# Fitting a Minibinder to Ribosomal Protein uL10

The starting design is a helical minibinder of 70 residues, set against large ribosomal subunit protein uL10 from Alphaproteobacteria.

Target sequence: MDRAEKKEMVETLNDIFTTSGSVVVARYKGLTVAQMTELRRRMGGAGAQFKVIKNRLAKIALANTADGAGADLFLEPTGIAFAKDPVTAAKVAADFAKTTDKFVIVGGLLGKQALDADSVKALAAIPSMEELRSKLLSVFLAPGTNLVRQLNAPAQNLVGVLAAYKEKQEKQEAA

Starting design: GERERLRRRFRRVKGRIERIIERRERRERGPSERSRILRVIVILLEIQFEDTEEPELALLYMEELLEAIS

Co-folded model of the target and the binder:
Amino acid sequence: MDRAEKKEMVETLNDIFTTSGSVVVARYKGLTVAQMTELRRRMGGAGAQFKVIKNRLAKIALANTADGAGADLFLEPTGIAFAKDPVTAAKVAADFAKTTDKFVIVGGLLGKQALDADSVKALAAIPSMEELRSKLLSVFLAPGTNLVRQLNAPAQNLVGVLAAYKEKQEKQEAA
Amino acid sequence: GERERLRRRFRRVKGRIERIIERRERRERGPSERSRILRVIVILLEIQFEDTEEPELALLYMEELLEAIS
């Protein structure tokens, strides 16, 4: 790879690191061609991509960001899985890692923060941003739930007031 | 301005949530699946705060999270 090609690759990696919702860093040594093809197929089908990268170029691209966080994730021959959605790449990568011990999640980037492998697996367990909000914060904005009533909130706090308001709006949307 | 005031409040709520998570992790002798999910949720909400036209909504979700785990 000549100097111009290295510069273009660094710019490409910088774009990936700044525009992706998340980036998963994984080792792939020992994957067969068939397994790599399947990995790329699963990524593509979900709207993600998997790219084999040169660690030096990835570290250069990360140094161009404000934090440079995650540079030490790139110590071995690695690849990156990435997507605009913050959960998709982690979900596909975690599922693929269950099928072979030759694909090992090392960690990742979520926004500007570096994650360890267990945190990437936690990210993969989140079904969607909408479902997350519904399960943890649904009291305020998710129509159609009586969760506040079940949580026993004759609430004199803001949470209880907003939950009662949301429940009332749900009943009025029957059109 | 207004955005900077919202950001200061967001950081304050984030700090309180992180301290609660840290105390739970000490009590449970280390990170758990639940504590890791909470930390990831905080990061996702921070991204939403910075990248959306509705930073007040992300702050509201952070405040709800704090209330739910307090």
């Amino acid at each position: 790879m000549d100097r111009a090609e290295k510069k273009e690759m660094v710019e490409t990696l910088n774009d990936i690191f700044t525009t992706s919702g998340s980036v998963v860093v994984a080792r792939y040594k020992g994957l067969t061609v068939a397994q790599m093809t399947e990995l790329r197929r699963r990524m593509g089908g979900a709207g993600a991509q998997f790219k084999v990268i040169k660690n030096r170029l990835a570290k250069i691209a990360l140094a161009n960001t404000a934090d440079g966080a995650g540079a030490d994730l790139f110590l071995e021959p690695t690849g990156i899985a990435f997507a605009k959605d913050p959960v998709t790449a982690a979900k596909v990568a975690a599922d693929f890692a269950k099928t072979t011990d030759k694909f090992v999640i090392v960690g990742g980037l979520l926004g500007k923060q570096a994650l360890d492998a267990d945190s990437v697996k936690a990210l993969a367990a989140i079904p969607s941003m909408e479902e997350l909000r519904s399960k943890l914060l649904s009291v305020f904005l998710a129509p159609g739930t009586n969760l506040v009533r079940q949580l026993n909130a004759p609430a004199q706090n803001l949470v209880g007031v907003l939950a009662a308001y949301k429940e009332k709006q749900e009943k009025q949307e029957a059109a | 301005g207004e955005r900077e005031r919202l950001r200061r409040r967001f950081r304050r709520v984030k700090g309180r949530i992180e301290r609660i998570i840290e105390r739970r992790e000490r009590r449970e002798r280390g990170p758990s699946e639940r504590s890791r999910i909470l930390r990831v949720i905080v990061i996702l909400l921070e991204i939403q705060f910075e990248d959306t036209e509705e930073p007040e909504l992300a702050l509201l979700y952070m405040e709800e999270l704090l209330e739910a785990i307090s």

The binder's second helix makes most of the contact. Its Val40, Ile43, Leu44 and Ile47 rest on a largely nonpolar target patch that includes Leu110, Leu123 and Ile126. On either side, the binder's Arg36 forms salt bridges with target Asp116 and Asp118, and its Gln48 hydrogen-bonds to target Arg133. From the third helix, binder Leu60 reaches target Phe140 and Tyr61 leans on target Arg133.

All structures and binding verdicts here come from computation, not experiment. Each step is compared with the working design, the best one up to that point.

## The far end of the second helix

Step 1. What happens with asparagine in place of the binder's Ile47, which lies against target Leu110 and Gly111?

Result: By the model, the design is far more likely to bind, and it becomes the working design. Asn47 only grazes those residues, but the binder shifts, bringing its Leu44, Leu45 and Leu60 against target Ile126, Leu136 and Leu137, respectively. Giving up a branched, greasy side chain may let the helices settle better elsewhere.

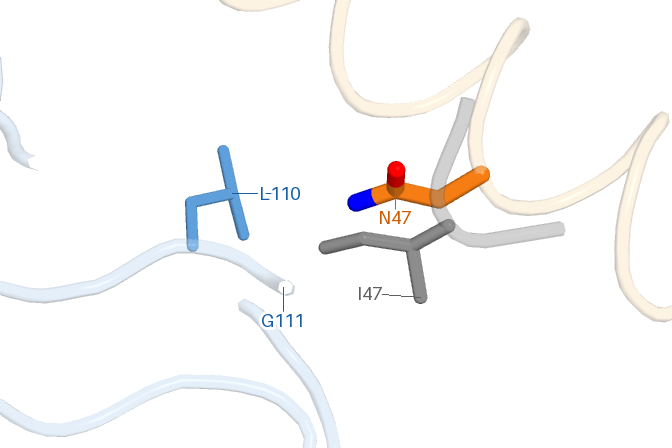
Asparagine in place of Ile47 near target Leu110 and Gly111, with the old side chain gray, the new one orange and target residues blue. Only one of the repeated predictions is pictured each time, with dashes for its possible hydrogen bonds; some don't hold up in repeat predictions, and the text doesn't count them.

Step 2. What about aspartate in place of Gln48, the binder's hydrogen-bond partner for target Arg133?

Result: The model finds this design more likely to bind, and the mutation stays. The pose adjusts and Asp48 forms a salt bridge with the arginine, whose positive charge probably favors an acid over a neutral amide.

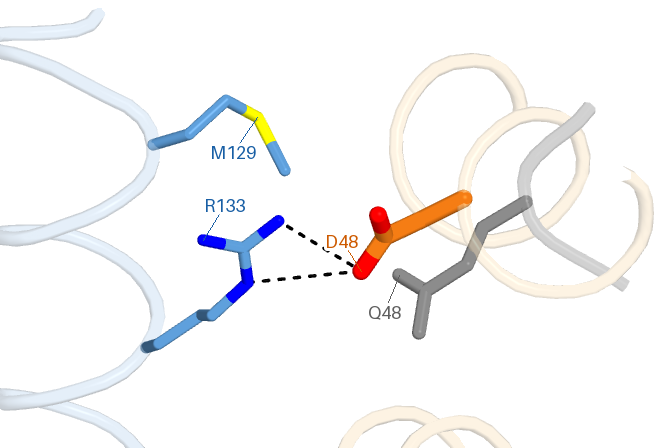
Aspartate in place of Gln48, with target Met129 and Arg133.

## The third helix

Step 3. Binder Tyr61 rests on target Arg133 and Leu137, and binder Leu65 on target Leu136. What follows from arginine in place of Tyr61 and valine in place of Leu65?

Result: Binding is less likely, by the model, so both are dropped. Arg61 keeps the tyrosine's neighbors and hydrogen-bonds to the backbone of target Arg133, while Val65 has no lasting contact. Either the added positive charge or the shorter side chain could be responsible.

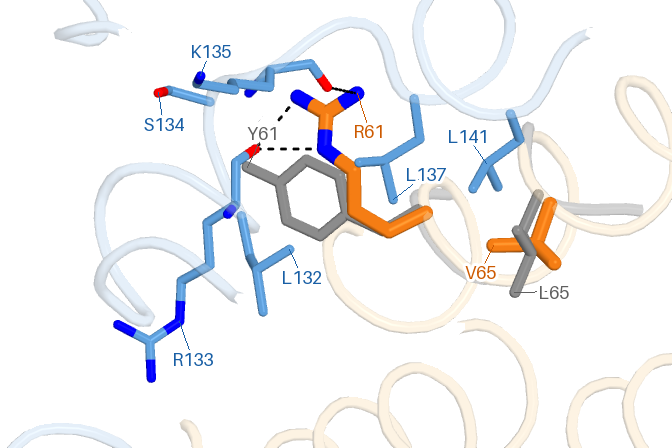
Arginine in place of Tyr61 and valine in place of Leu65, with the old binder laid onto the new pose, near target Arg133, Lys135 and Leu137.

Step 4. How does phenylalanine fare in place of Leu65, the binder's contact with target Leu136?

Result: The design is about as likely to bind, by the model, and Leu65 stays. The ring touches target Leu147 as well as Leu136, so there seems to be room here but little reward for filling it.

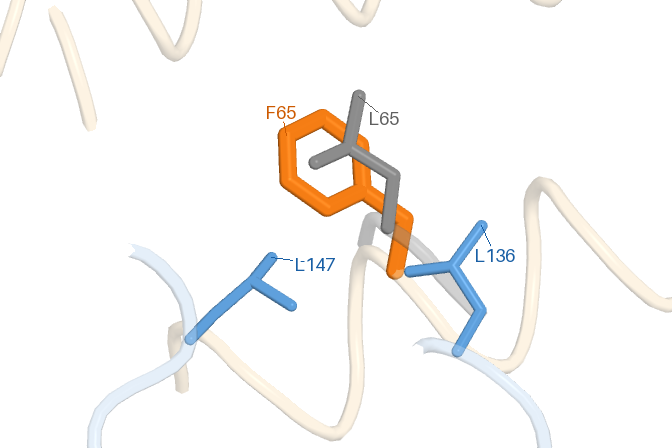
Phenylalanine in place of Leu65, with target Leu136 and Leu147.

## Along the second helix and across to the third

Step 5. Binder Arg29 sits in a loop without steady target contact, while Asp48 pairs with target Arg133. What about glycine in place of Arg29 and glutamate in place of Asp48?

Result: The model sees no real change in the likelihood of binding, and neither is kept. Gly29 also stays clear of the target, and Glu48 preserves the salt bridge, suggesting that charge matters more than length.

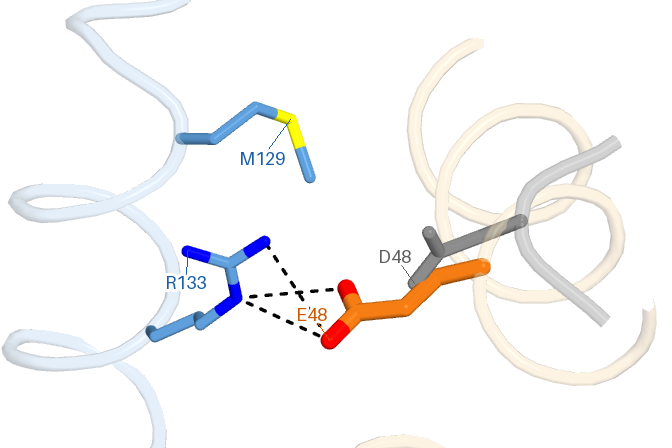
Glutamate in place of Asp48, with target Met129 and Arg133.

Step 6. Binder Ile41 touches target Ile126 and Leu132, and binder Leu65 touches target Leu136. What comes of leucine in place of Ile41 and threonine in place of Leu65?

Result: This design is far less likely to bind, by the model, and is set aside. Leu41 retains only target Ile126, Thr65 makes no steady contact, and binder Leu44 slips off target Leu110 and Leu123. The thinner nonpolar packing is a plausible cause, though the mutations cannot be judged separately.

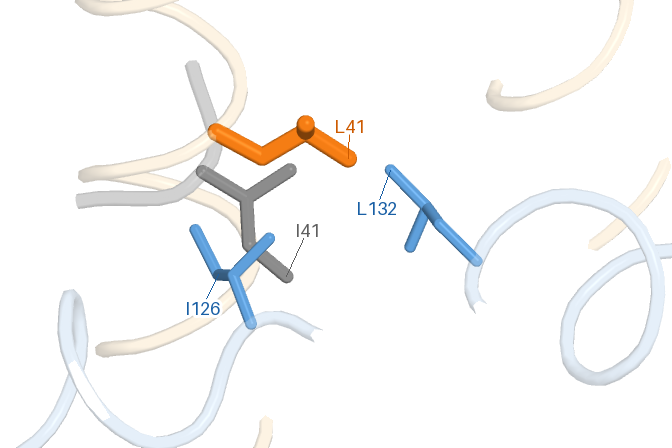
Leucine in place of Ile41, with target Ile126 and Leu132.

Step 7. Binder Ile37 meets target Ala122, while binder Glu64 lies on target Leu136 and Phe140. What happens with tyrosine in place of Ile37 and arginine in place of Glu64?

Result: Binding becomes more likely, by the model, and both join the working design. Tyr37 lies against target Ala125 and Ile126, and Arg64 adds target Val139 to the glutamate's contacts, although binder Arg36 loses its bridge to target Asp118. The ring and the long arginine chain may each cover nonpolar surface better, but neither can be credited alone.

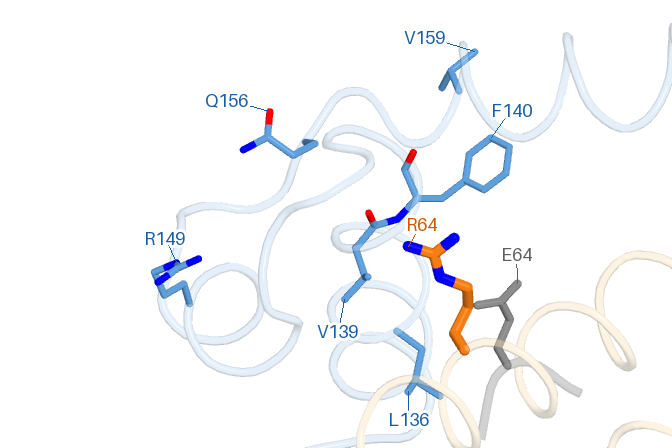
Arginine in place of Glu64, with target residues including Leu136, Val139 and Phe140.

Step 8. Binder Leu44 nestles among target Pro86, Leu110, Leu123, Ile126 and Met129. What does tyrosine in place of Leu44 do?

Result: The model makes binding far less likely, so leucine remains. Tyr44 picks up target Val87 and Leu132 but loses Leu110 and Leu123 as the binder shifts. A long ring with a polar tip probably cannot sit in the hollow that leucine fills.

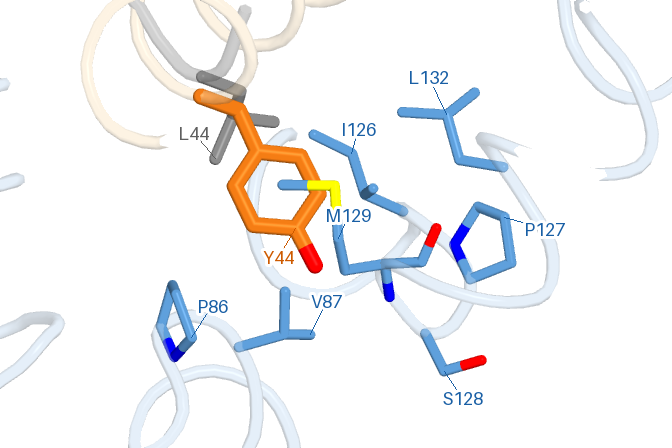
Tyrosine in place of Leu44, with target residues including Pro86, Val87, Ile126, Met129 and Leu132.

Step 9. Binder Tyr37 covers target Ala125 and Ile126, and binder Leu65 now only brushes target Leu136. What about isoleucine in place of Tyr37 and phenylalanine in place of Leu65?

Result: The design is no more or less likely to bind, by the model, and is not adopted. Ile37 touches target Ala122, Ala125 and Val148, and Phe65 again reaches target Leu136 and Leu147. Binder Arg36 regains target Asp118, but binder Arg34 comes near the like-charged target Arg149, so gains and losses may cancel.

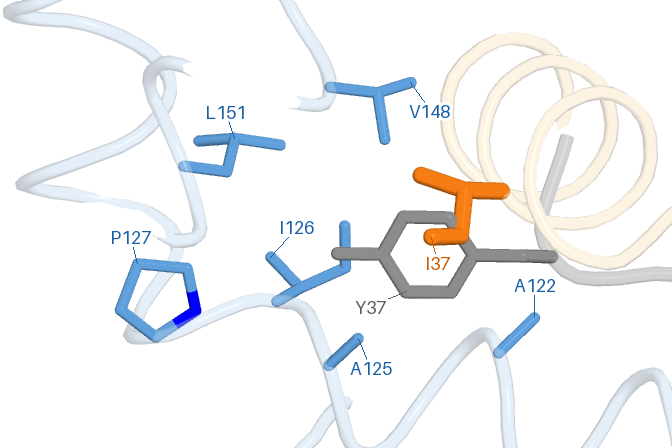
Isoleucine in place of Tyr37, with target residues including Ala122, Ala125, Ile126 and Val148.

Step 10. What does glutamate in place of Asp48, the binder's partner for target Arg133, do on its own?

Result: The modelled chance of binding is about the same, and Asp48 stays. Glu48 keeps the salt bridge and also lies against the arginine. Either acid appears to serve.

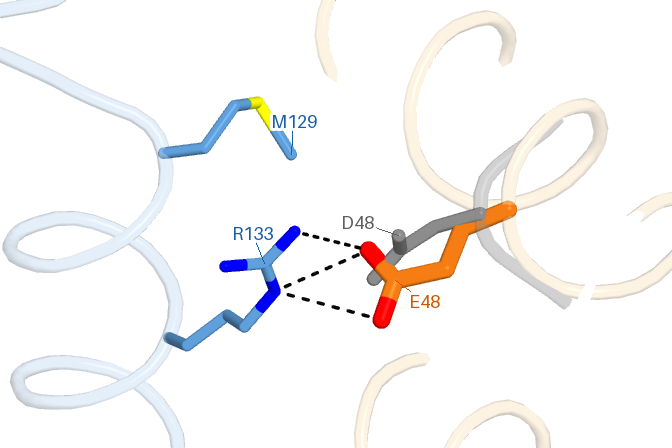
Glutamate in place of Asp48, beside target Met129 and Arg133.

## The edges of the interface

Step 11. Binder Tyr37 sits on target Ala125 and Ile126, and binder Glu67 skims target Val139. What follows from isoleucine in place of Tyr37 and alanine in place of Glu67?

Result: By the model, binding is about as likely as before, and the working design stands. Ile37 meets target Ala122 and Val159, while Ala67 has no steady contact. Together with step 9, this hints that Arg64 matters more than Tyr37, though other mutations cloud both comparisons.

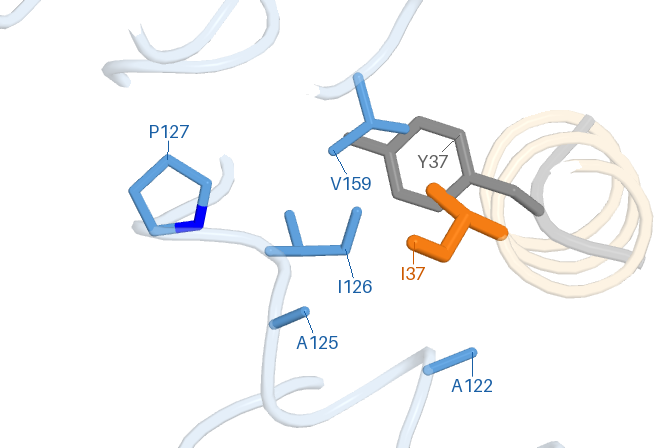
Isoleucine in place of Tyr37, with target residues including Ala122, Ile126 and Val159.

Step 12. Binder Glu33 has no lasting contact with the target. What about methionine in place of Glu33?

Result: The model's verdict on binding is essentially unchanged, so glutamate stays. Met33 reaches target Asp118 and Ala122, but this rim may be too exposed for extra nonpolar contact to count.

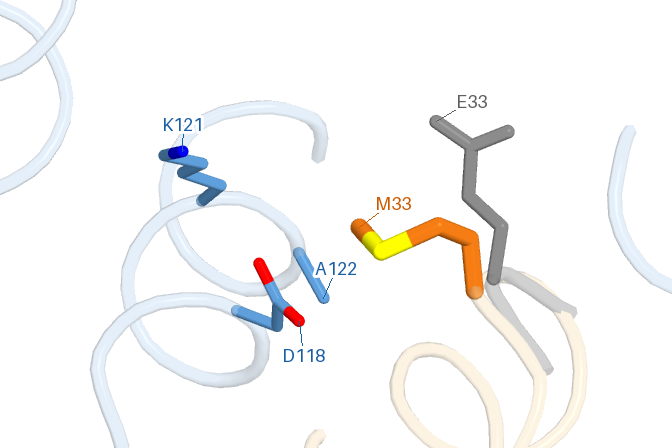
Methionine in place of Glu33, with the old binder laid onto the new pose, near target Asp118, Lys121 and Ala122.

## The contact face of the second helix

Step 13. Binder Leu45 rests against target Leu136. How does valine in place of Leu45 fare?

Result: The design is less likely to bind, by the model, and is discarded. Val45 hardly reaches the target leucine. It is a carbon shorter and less suited to helices, and either trait could contribute.

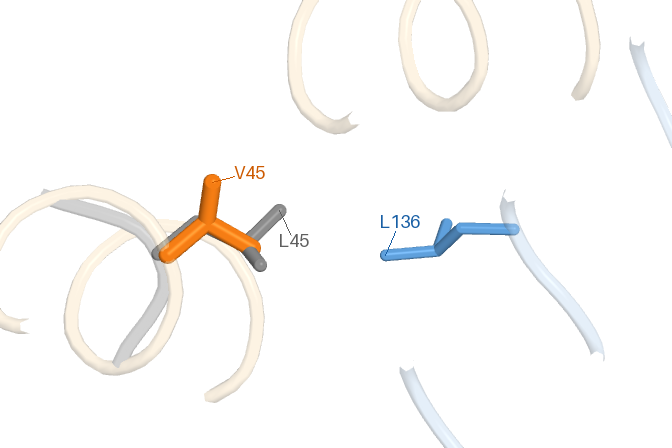
Valine in place of Leu45, with target Leu136.

Step 14. Binder Arg36 forms a salt bridge with target Asp116, lies against Asp118 and hydrogen-bonds to Ser119. What happens with leucine in place of Arg36?

Result: The model rates binding less likely, and arginine is retained. The binder takes a different pose, with Leu36 against target Leu115 and Ser119. Leucine offers neither charge nor side-chain hydrogen bonds, so this acidic corner probably loses its anchor.

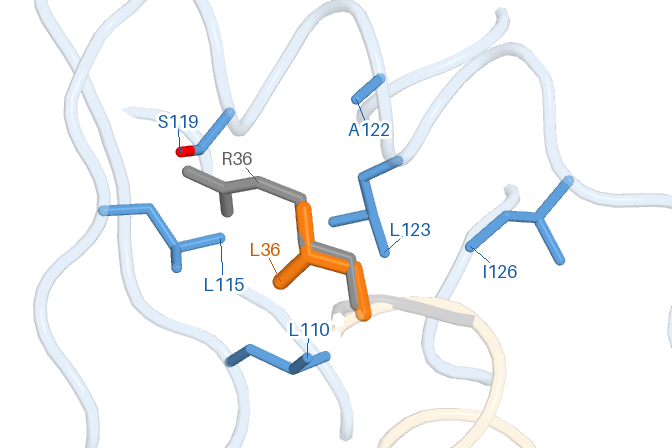
Leucine in place of Arg36, with the old binder laid onto the new pose, near target residues including Leu115, Ser119 and Leu123.

Step 15. Binder Ile41 contacts target Ile126 and Leu132, and binder Asp48 pairs with target Arg133. What about tryptophan in place of Ile41 and lysine in place of Asp48?

Result: Binding is far less likely, by the model, and neither carries forward. Trp41 adds target Pro127, while Lys48 lies on target Met129 and the salt bridge is gone. Binder Leu44, Leu45 and Tyr61 also lose contacts. Charge reversal beside an arginine is a natural suspect, but the bulky tryptophan may share the blame.

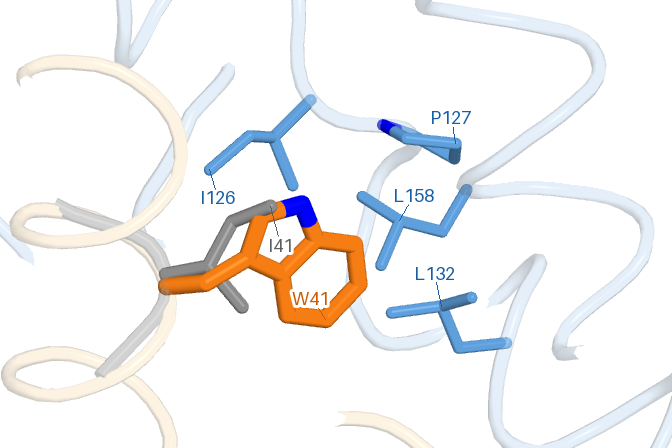
Tryptophan in place of Ile41, with the old binder laid onto the new pose, near target Ile126, Pro127, Leu132 and Leu158.

## Around the central patch

Step 16. Binder Leu60 touches target Leu137 and Tyr165. What does isoleucine in place of Leu60 do?

Result: The design remains about as likely to bind, by the model, and Leu60 stays. Ile60 only brushes target Leu137, but binder Arg36 recovers its bridge to target Asp118 in the shifted pose, which may compensate.

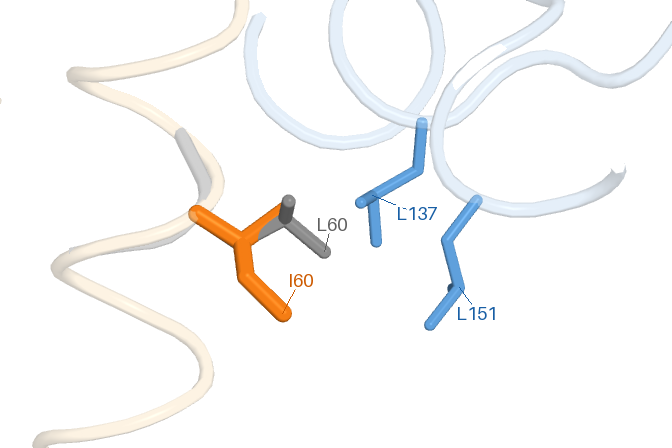
Isoleucine in place of Leu60, with target Leu137 and Leu151.

Step 17. What about glutamine in place of Glu33, which has no steady hold on the target?

Result: The predicted likelihood of binding holds level, and the mutation is not kept. Gln33 makes no steady contact either, so charge here seems to matter little.

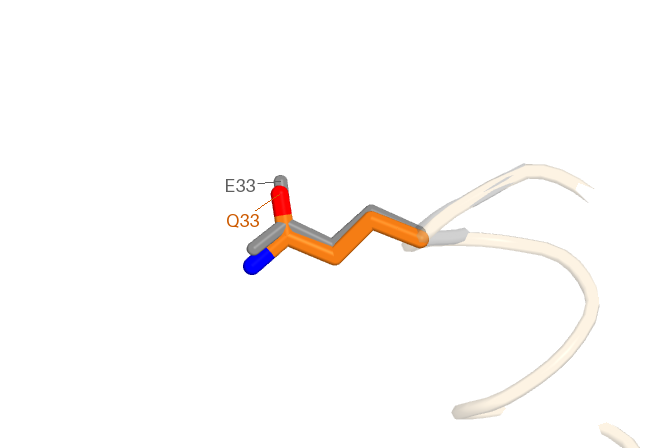
Glutamine in place of Glu33, with no target residue close enough to draw.

Step 18. Binder Asn47 lightly touches target Leu110 and Gly111. What happens with histidine in place of Asn47?

Result: By the model, this design is less likely to bind, so asparagine stays. His47 just grazes target Gly21 and Gly111. These faint contacts do not explain the drop, though the ring may be too bulky.

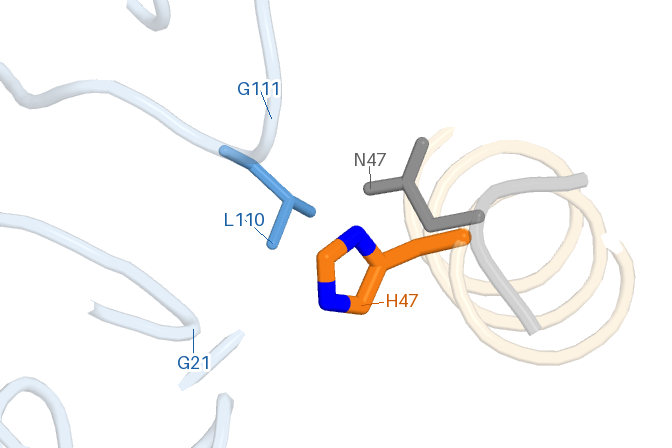
Histidine in place of Asn47, with target Gly21, Leu110 and Gly111.

## What uL10 wants from a binder

The best design overall is the working design from step 7, carrying Tyr37, Asn47, Asp48 and Arg64. The model is confident in its interface and finds it far more likely to bind than the start.

Final design: GERERLRRRFRRVKGRIERIIERRERRERGPSERSRYLRVIVILLENDFEDTEEPELALLYMERLLEAIS

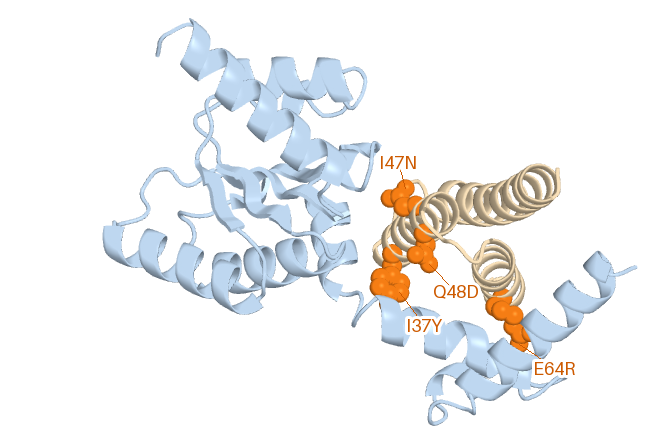
The final complex, with the target pale blue, the binder pale orange and side chains that differ from the start as orange spheres.

The predictions favor a nonpolar core on the binder's second helix. Leu44 sits at its center, among target Pro86, Leu110, Leu123, Ile126 and Met129, supported by binder Val40, Ile41 and Ile43. Binder position 45 needs leucine's reach to meet target Leu136, while position 47 does better with compact, polar asparagine than with isoleucine or histidine.

They also favor complementary charges flanking that core: arginine at binder position 36 for target Asp116, and either acid at 48 for target Arg133. On the third helix, binder Leu60, Tyr61 and Arg64 cover the target's nonpolar stretch from Leu136 to Phe140. Binder position 33 tolerates varied side chains, 37 appears to accept tyrosine or isoleucine, and 65 takes leucine or phenylalanine.

The predictions argue against tyrosine at binder position 44, valine at 45, histidine at 47 and leucine at 36. Lysine at 48, arginine at 61, leucine or tryptophan at 41, and valine or threonine at 65 also warrant caution, although each appears only alongside another mutation.